Side-chain edits in a minibinder against phosphoglycolate phosphatase

The target, phosphoglycolate phosphatase: MIVFDLDGTLVDSREHILNYNRDLFRWLGRPFPEQDAELFYTLDRHALEQRFFDEDLVRVAQFRERDPYLDRLSEIRPLSGALELLSSLRQRGIALALWTNRGPSTKPLLAQLGWEGLFDIVLHADMAVPSKPSPDGARWIASRWELAPADLLFVGDSAVDREAARLAGCAFVQCAQVSPPLPQATSLPTLQAVGDYVARWLRGDRADYNEEHHASA

The starting binder, a 69-residue minibinder: SDDEEEFWELLFILIEMALENGDLSLLIYLAKAFVAVENGLMSYEDFKELLKMMKDDYKKKYGDDDDDN

Folding the sequences together gives this model.
Amino acid sequence: MIVFDLDGTLVDSREHILNYNRDLFRWLGRPFPEQDAELFYTLDRHALEQRFFDEDLVRVAQFRERDPYLDRLSEIRPLSGALELLSSLRQRGIALALWTNRGPSTKPLLAQLGWEGLFDIVLHADMAVPSKPSPDGARWIASRWELAPADLLFVGDSAVDREAARLAGCAFVQCAQVSPPLPQATSLPTLQAVGDYVARWLRGDRADYNEEHHASA
Amino acid sequence: SDDEEEFWELLFILIEMALENGDLSLLIYLAKAFVAVENGLMSYEDFKELLKMMKDDYKKKYGDDDDDN
């Protein structure tokens, strides 16, 4: 089974997410913390609220009512190569899962993109499974498909994704198409290159991904 | 013998384990999962699979590997 992250891996949503949060901070009368920008597209909503909005939750709710995030989804575009990769894997009968820290907007976004039915399993942040970097999502996805975490390849873009895969004991490859390469990870510059890696992994080059990391001294 | 009976059996086992071990966090987790199903964010099948995973985790944490049934 191949497991995909959504934001920064399959869709180009970073600037969209940042602009929404910049508008929210402006509403609150607070400067946007540009040095922490990555957290806004890697953490789930609950973790963000605890870190940045704990004292402002009523005003945050007021902003979200006046300017719903769901009304902005039309600005989000697929990353180059995303549909081609997903369609190719589906045509080959490969099981696909989506594993995202995005909340309830996940399924509406998939519908808008015309990607309904591309994924056999969709796990998003408002399901009761703890969000990345917790490994529980990989364990739940594997169990749901009668697999072990070692039978999964997780395609993600962030340090949160890599840590979740490491804790779960599943294979990981980074799509570095819009994200900088992660240290100590296999990082590939395009989804086309990721597709080639996925094909190699499916052919049986997936054994002992941890030994590859140890042997690379 | 049906999926609904297995679901309720798993749920009651986990509730009992939580009570026996004083594990309030497990009870809160189960409540969150039930709310997610009620709100249409998880199916019963999704919840049943989560219960299986949780049972295995708590059996390893609080039980023996010798099948102490």

The site comprised a target loop, running from His124 to Pro130, and a helical face bearing Asp136, Arg139, Trp140, Ser143 and Arg144. The binder met the loop with Tyr29 from its second helix, Leu41 and Met42 from a connecting loop, and Leu50 from its third helix. That third helix also presented Asp46, Glu49, Met53 and Asp57 to the helical face.

Nothing was measured in the laboratory: every structure and outcome here was computed. Each variant was built from, and compared with, the best design so far, called the parent. Edits always refer to binder residues.

With Leu50→Phe and Asp57→Tyr, the binder was predicted to hold the target less firmly. Leu50 had nestled against the target's Ala128, Val129 and Trp140, while Asp57 formed a salt bridge with Arg139. The variant could not be placed reliably. Crowding by the phenyl ring or loss of the charge pair could each have been responsible.

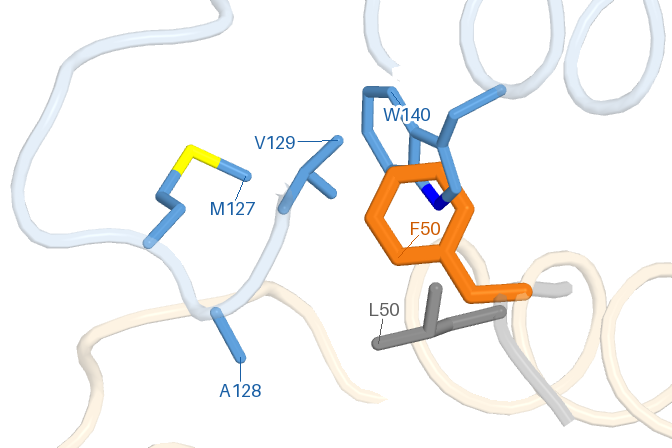
Leu50→Phe, overlaid on the parent's pose, near target Ala128, Val129 and Trp140, with the old side chain gray, the new one orange and target residues blue. In every panel, a dashed line is a polar contact in that particular model; the text follows the consensus of the predictions, so the two can differ.

The Tyr29→Phe and Glu45→Pro variant was modelled as a weaker binder than the parent, with no dependable pose. Tyr29 had rested on the target's Pro130, and Glu45 only grazed Arg144. Phenylalanine keeps the ring, whereas proline removes a charge and can distort a helix, making it my suspect, though the edits were not separated.

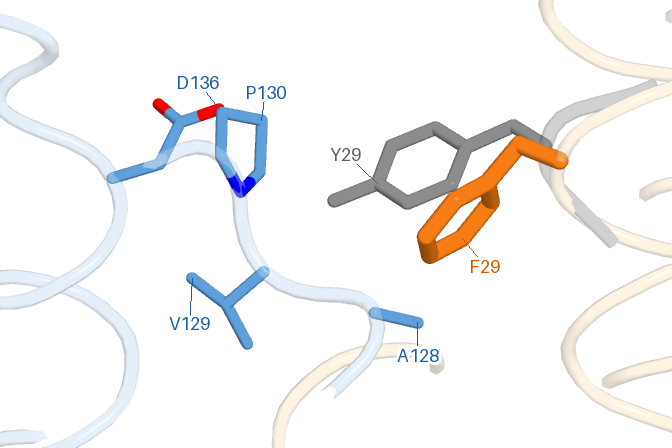
Tyr29→Phe, overlaid on the parent's pose, near target Val129, Pro130 and Asp136.

For Met42→Gln with Glu49→Ile, predicted binding deteriorated. Met42 had lain against the target's Met127 and Ala128, and Glu49 had hydrogen-bonded to Ser143 and leaned on Arg144. The pair made a greasy contact polar and a polar contact greasy, and the uncertain complex could not show which mattered.

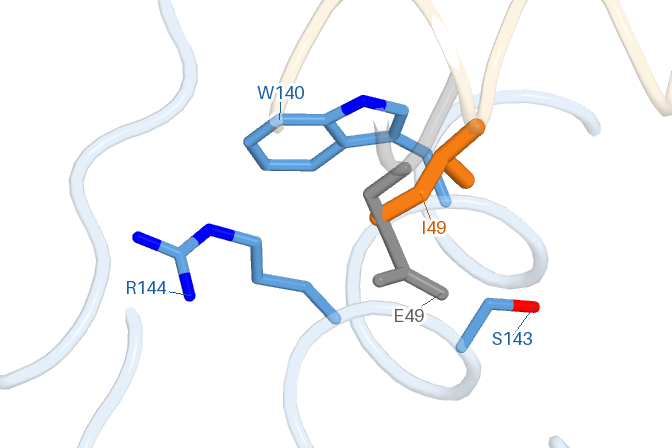
Glu49→Ile beside target Trp140, Ser143 and Arg144.

Against the parent as baseline, Asp46→Gln lowered predicted affinity. Asp46, in the third helix, had touched the target's Trp140, shared a backbone hydrogen bond with it, and formed a salt bridge with Arg144. Glutamine is longer and neutral, so the lost charge pair plausibly explained why no convincing pose emerged.

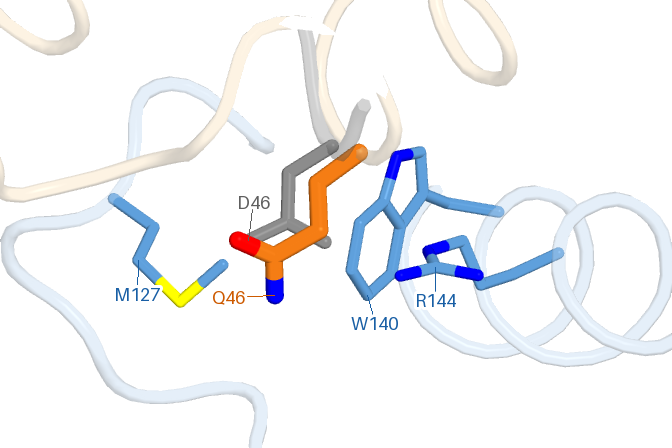
Asp46→Gln, overlaid on the parent's pose, near target Met127, Trp140 and Arg144.

With Lys32→Glu and Glu45→Lys, the modelled hold on the target weakened and the placement became uncertain. The original residues had only brushed the target, Lys32 at Ala128 and Glu45 at Arg144. Those contacts explained little, although a lysine near Arg144 might be repelled.

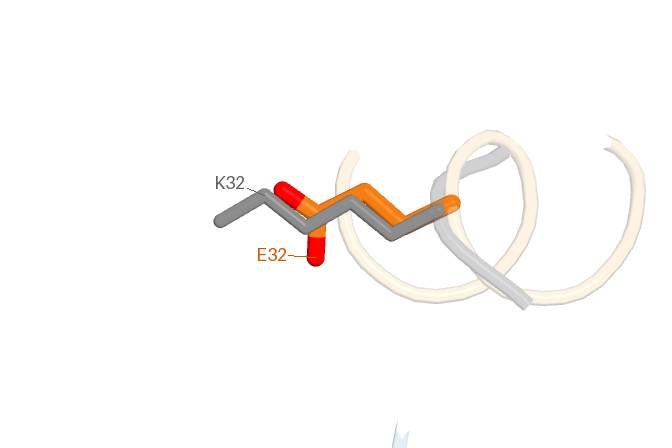
Lys32→Glu, overlaid on the parent's pose, with no target residue close enough to draw.

The variant carrying Asp46→Asn and Glu49→Gln came out as the weaker binder in prediction, without a trustworthy pose. These amides preserve the shapes of the acids and can still form hydrogen bonds, but both negative charges beside the target's Arg144 were gone. That suggested charge mattered here, at one position or both.

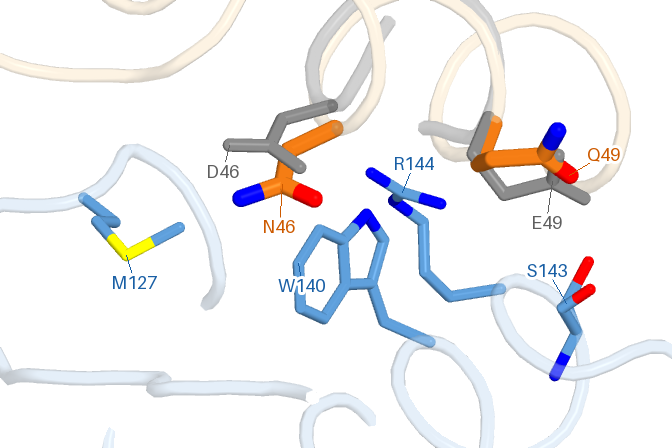
Asp46→Asn and Glu49→Gln, overlaid on the parent's pose, near target Trp140, Ser143 and Arg144.

Computed binding declined with Met42→Leu and Glu49→Asp, and the docking was unresolved. Both edits conserve chemistry but shorten reach. Branched leucine may have fitted the target's Met127 and Ala128 less well than flexible methionine, or aspartate may have fallen short of Ser143.

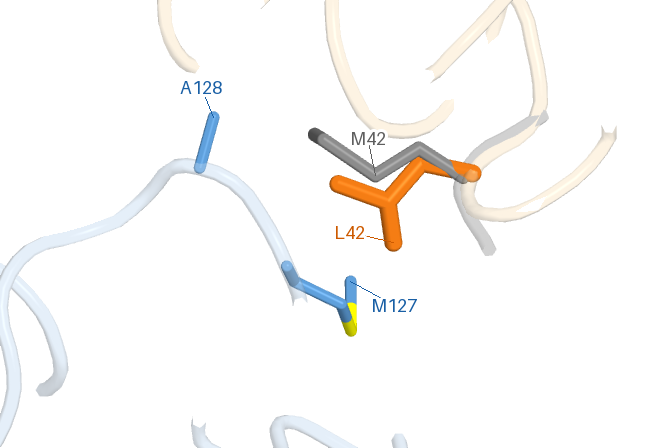
Met42→Leu, overlaid on the parent's pose, near target Met127 and Ala128.

Glu49→Ile with Lys61→Glu kept predicted affinity at about the baseline, and the parent was retained. Ile49 gave up the hydrogen bond to the target's Ser143 and lay against Trp140 and Arg144, while the binder's Leu50 lost its contact with Trp140. Neither residue at position 61 touched the target steadily. The gains and losses may have cancelled, and the Ser143 hydrogen bond appeared dispensable.

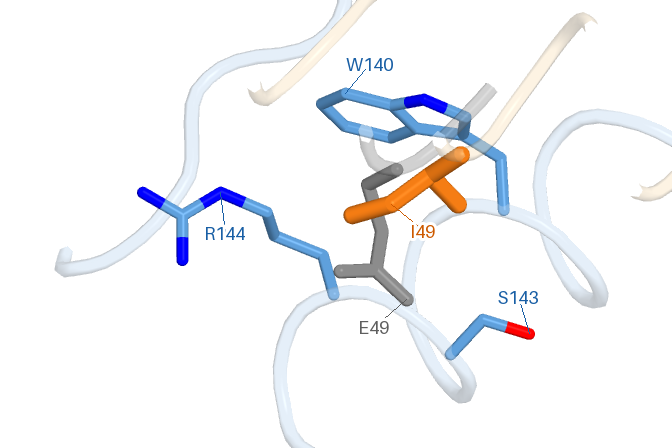
Glu49→Ile against target Trp140, Ser143 and Arg144.

With Asp46→Trp, the binder was expected to grip less firmly, and it found no well-defined position. A bulky indole cannot replace the salt bridge to the target's Arg144 and may also have crowded Trp140. Like glutamine and asparagine before it, it removed the short acid.

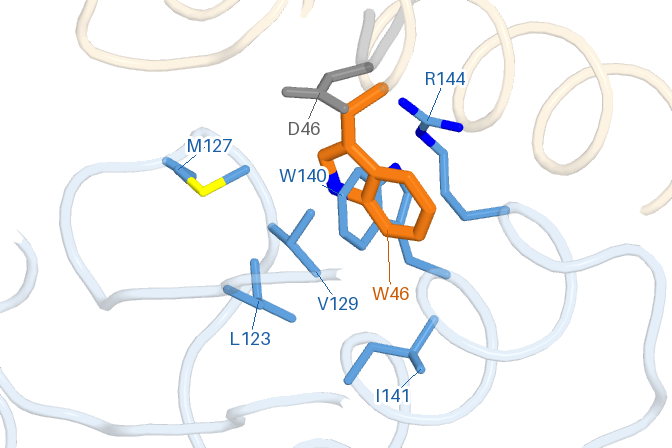
Asp46→Trp, overlaid on the parent's pose, near target Met127, Val129, Trp140 and Arg144.

Combining Lys32→Trp and Leu41→Trp produced a weaker predicted binder. Lys32 had skimmed the target's Ala128, and Leu41 had sat against Asp126. Two large rings may have been more than this loop could accommodate, but the pose was too doubtful to confirm a clash.

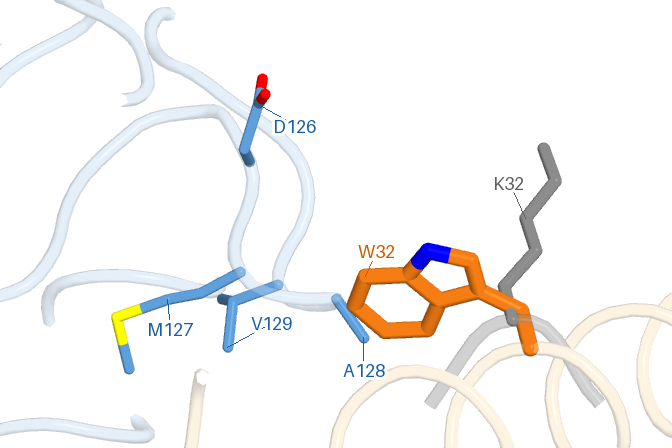
Lys32→Trp, overlaid on the parent's pose, near target Asp126, Met127 and Ala128.

For Glu49→Lys, modelled binding worsened and no reliable complex formed. Beyond changing the hydrogen-bonding partner of the target's Ser143, this put a positive charge beside Arg144. Since uncharged isoleucine had been tolerated in one pairing, repulsion seemed a better explanation than simple loss of the acid.

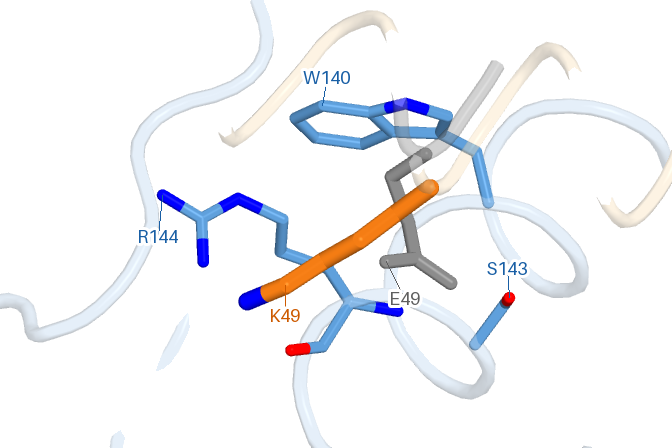
Glu49→Lys, overlaid on the parent's pose, near target Trp140, Ser143 and Arg144.

Relative to the parent, Lys32→Asp with Met42→Leu reduced computed affinity and left the pose unsettled. Leucine might again have fitted the target's Met127 and Ala128 poorly, or the new acid might have been unwelcome near a loop carrying Asp126. Leu42 was never tested alone.

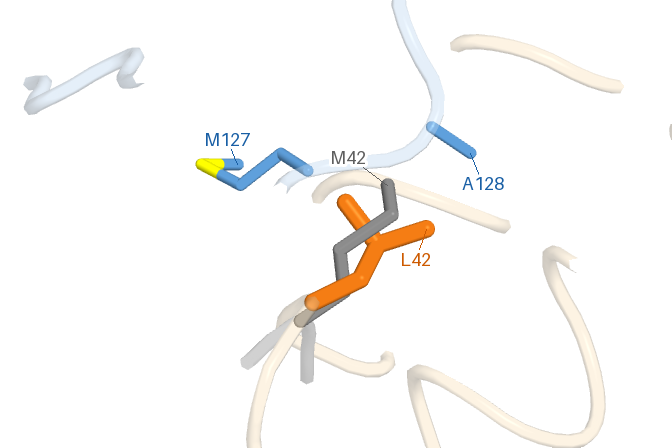
Met42→Leu, overlaid on the parent's pose, beside target Met127 and Ala128.

With Lys32→Arg and Asp57→Gln, the predicted grip loosened, and the binder's placement was ambiguous. Arginine kept the charge at a position that only grazed the target's Ala128, whereas glutamine could not keep the salt bridge to Arg139. The latter seemed the likelier cost, though the pair did not establish it.

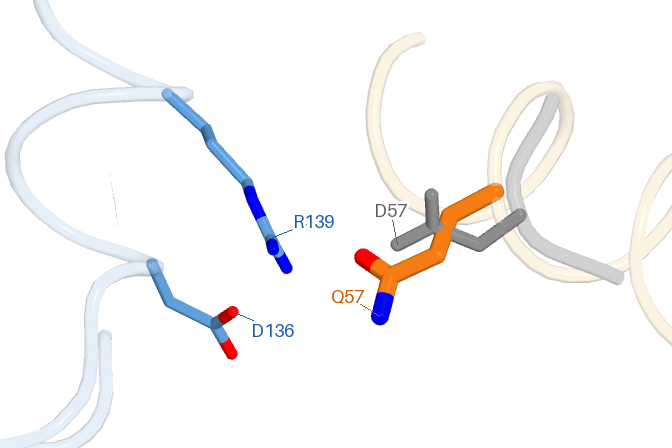
Asp57→Gln near target Asp136 and Arg139.

The Glu49→Ile and Met54→Trp variant was predicted to be the stronger binder and became the parent. Ile49 again exchanged the hydrogen bond to the target's Ser143 for contact with Trp140, while staying against Arg144. Met54 had made no steady contact, but Trp54 hydrogen-bonded to Asp136, as an indole NH can to a carboxylate. Because Ile49 had brought no gain alongside Glu61, I suspect Trp54 contributed, although it was not isolated.

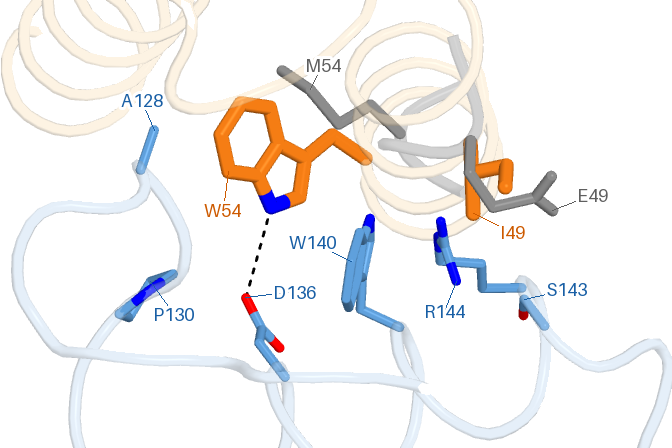
Glu49→Ile and Met54→Trp with target Pro130, Asp136, Trp140 and Arg144.

Predicted binding deteriorated sharply with Met53→Gly and Asp57→Phe, leaving no credible pose. Met53 had spanned the target's Asp136, Arg139 and Trp140; glycine removes that surface and tends to destabilize helices. Phenylalanine eliminated the like-charge approach of Asp57 to Asp136, but also its salt bridge to Arg139. Any relief was apparently outweighed.

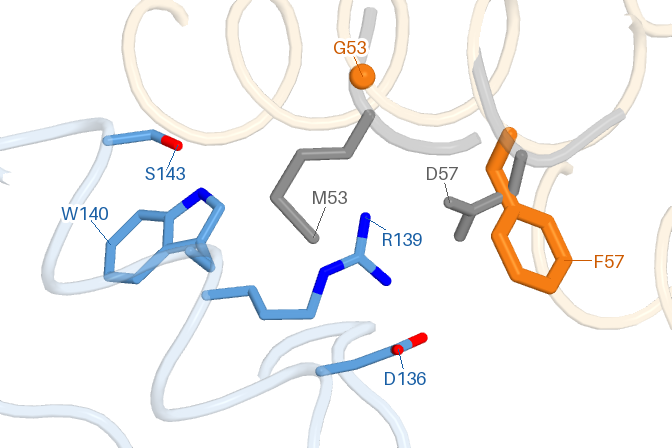
Met53→Gly and Asp57→Phe, overlaid on the parent's pose, near target Asp136, Arg139 and Trp140.

With the parent as baseline, Phe47→Leu raised predicted affinity greatly, and it was carried forward with Ile49 and Trp54. Phe47, in the third helix, had no steady target contact, and Leu47 only just reached Ala128. So slight a contact did not explain the gain. Perhaps the smaller side chain let the binder's helices settle into a better fit.

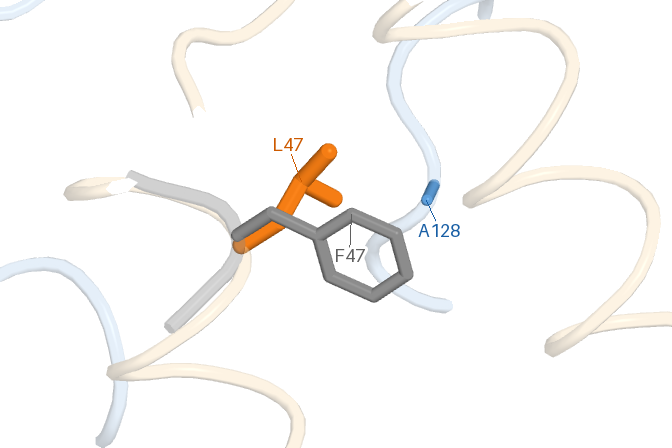
Phe47→Leu near target Ala128.

With Met42→Gln alone, the binder was predicted to hold the target far less firmly. In this parent, Met42 touched the target's Met127, Ala128 and Trp140. Gln42 kept Met127 and hydrogen-bonded to the Ala128 backbone, but no longer reached Trp140, and the neighbouring binder residue Leu41 lost Asp126. A polar bond was apparently poor compensation for nonpolar packing, which may also account for the earlier Gln42 result.

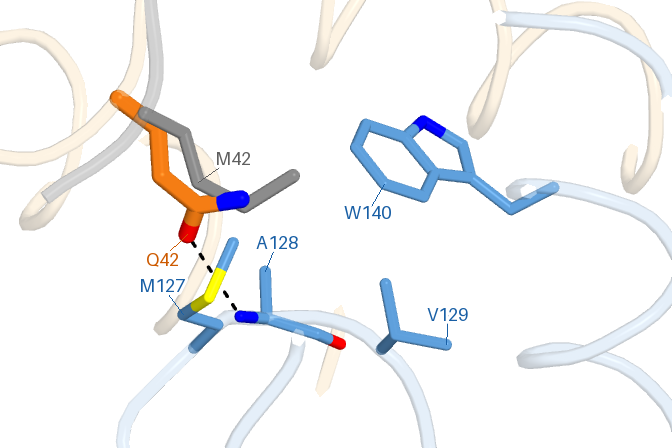
Met42→Gln among target Met127, Ala128, Val129 and Trp140.

The Ala36→Val and Met42→Gln variant was modelled as much the weaker binder, so the parent stayed. In the second helix, Val36 added a glancing contact with the target's Asp126 to alanine's faint one with Ala128. The binder's Lys32 gained hydrogen bonds to the backbone of Ala125 and Met127. Yet Gln42 behaved as before and Leu41 again lost Asp126, so the extra bonds did not appear to make up for the methionine.

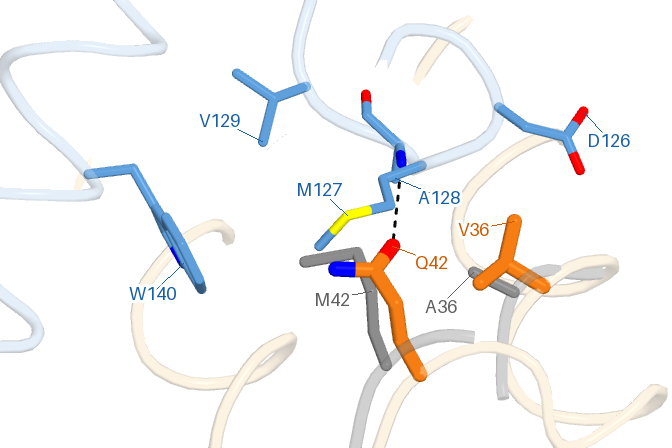
Ala36→Val and Met42→Gln near target Asp126, Met127, Ala128 and Trp140.

The best design overall carried Phe47→Leu, Glu49→Ile and Met54→Trp. It was predicted to bind far better than the start, with a confidently modelled interface.

Its sequence: SDDEEEFWELLFILIEMALENGDLSLLIYLAKAFVAVENGLMSYEDLKILLKMWKDDYKKKYGDDDDDN

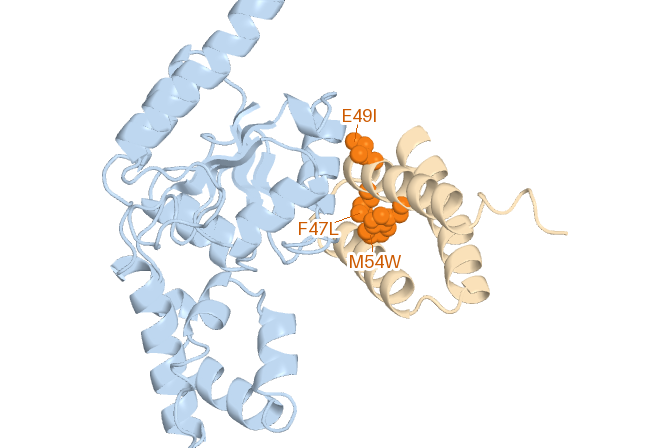
The whole final complex, with the target pale blue, the binder pale orange and the side chains that differ from the start as orange spheres.

For this target, the predictions favored a nonpolar centre around its Trp140 and Ala128, flanked by acids facing its arginines. The binder's Met42, Ile49, Leu50 and Met53 all met Trp140, while Asp46 paired with Arg144 and Asp57 with Arg139. Trp54 offered a hydrogen bond to Asp136 and, in the final model, joined Tyr29 against Pro130. Lys32 and Leu41 lined the target loop at Ala128 and Asp126.

Single edits gave the clearest guidance, favoring flexible, nonpolar methionine over glutamine at 42, a short acid over glutamine or tryptophan at 46, leucine over phenylalanine at 47, and no lysine at 49. Paired edits suggested, less firmly, keeping the acid at 57 and combining isoleucine at 49 with tryptophan at 54. They also argued against proline or glycine in the third helix and against added bulk at 32, 41 and 50. Extra hydrogen bonds to the target loop were not favored when they came at the cost of nonpolar packing.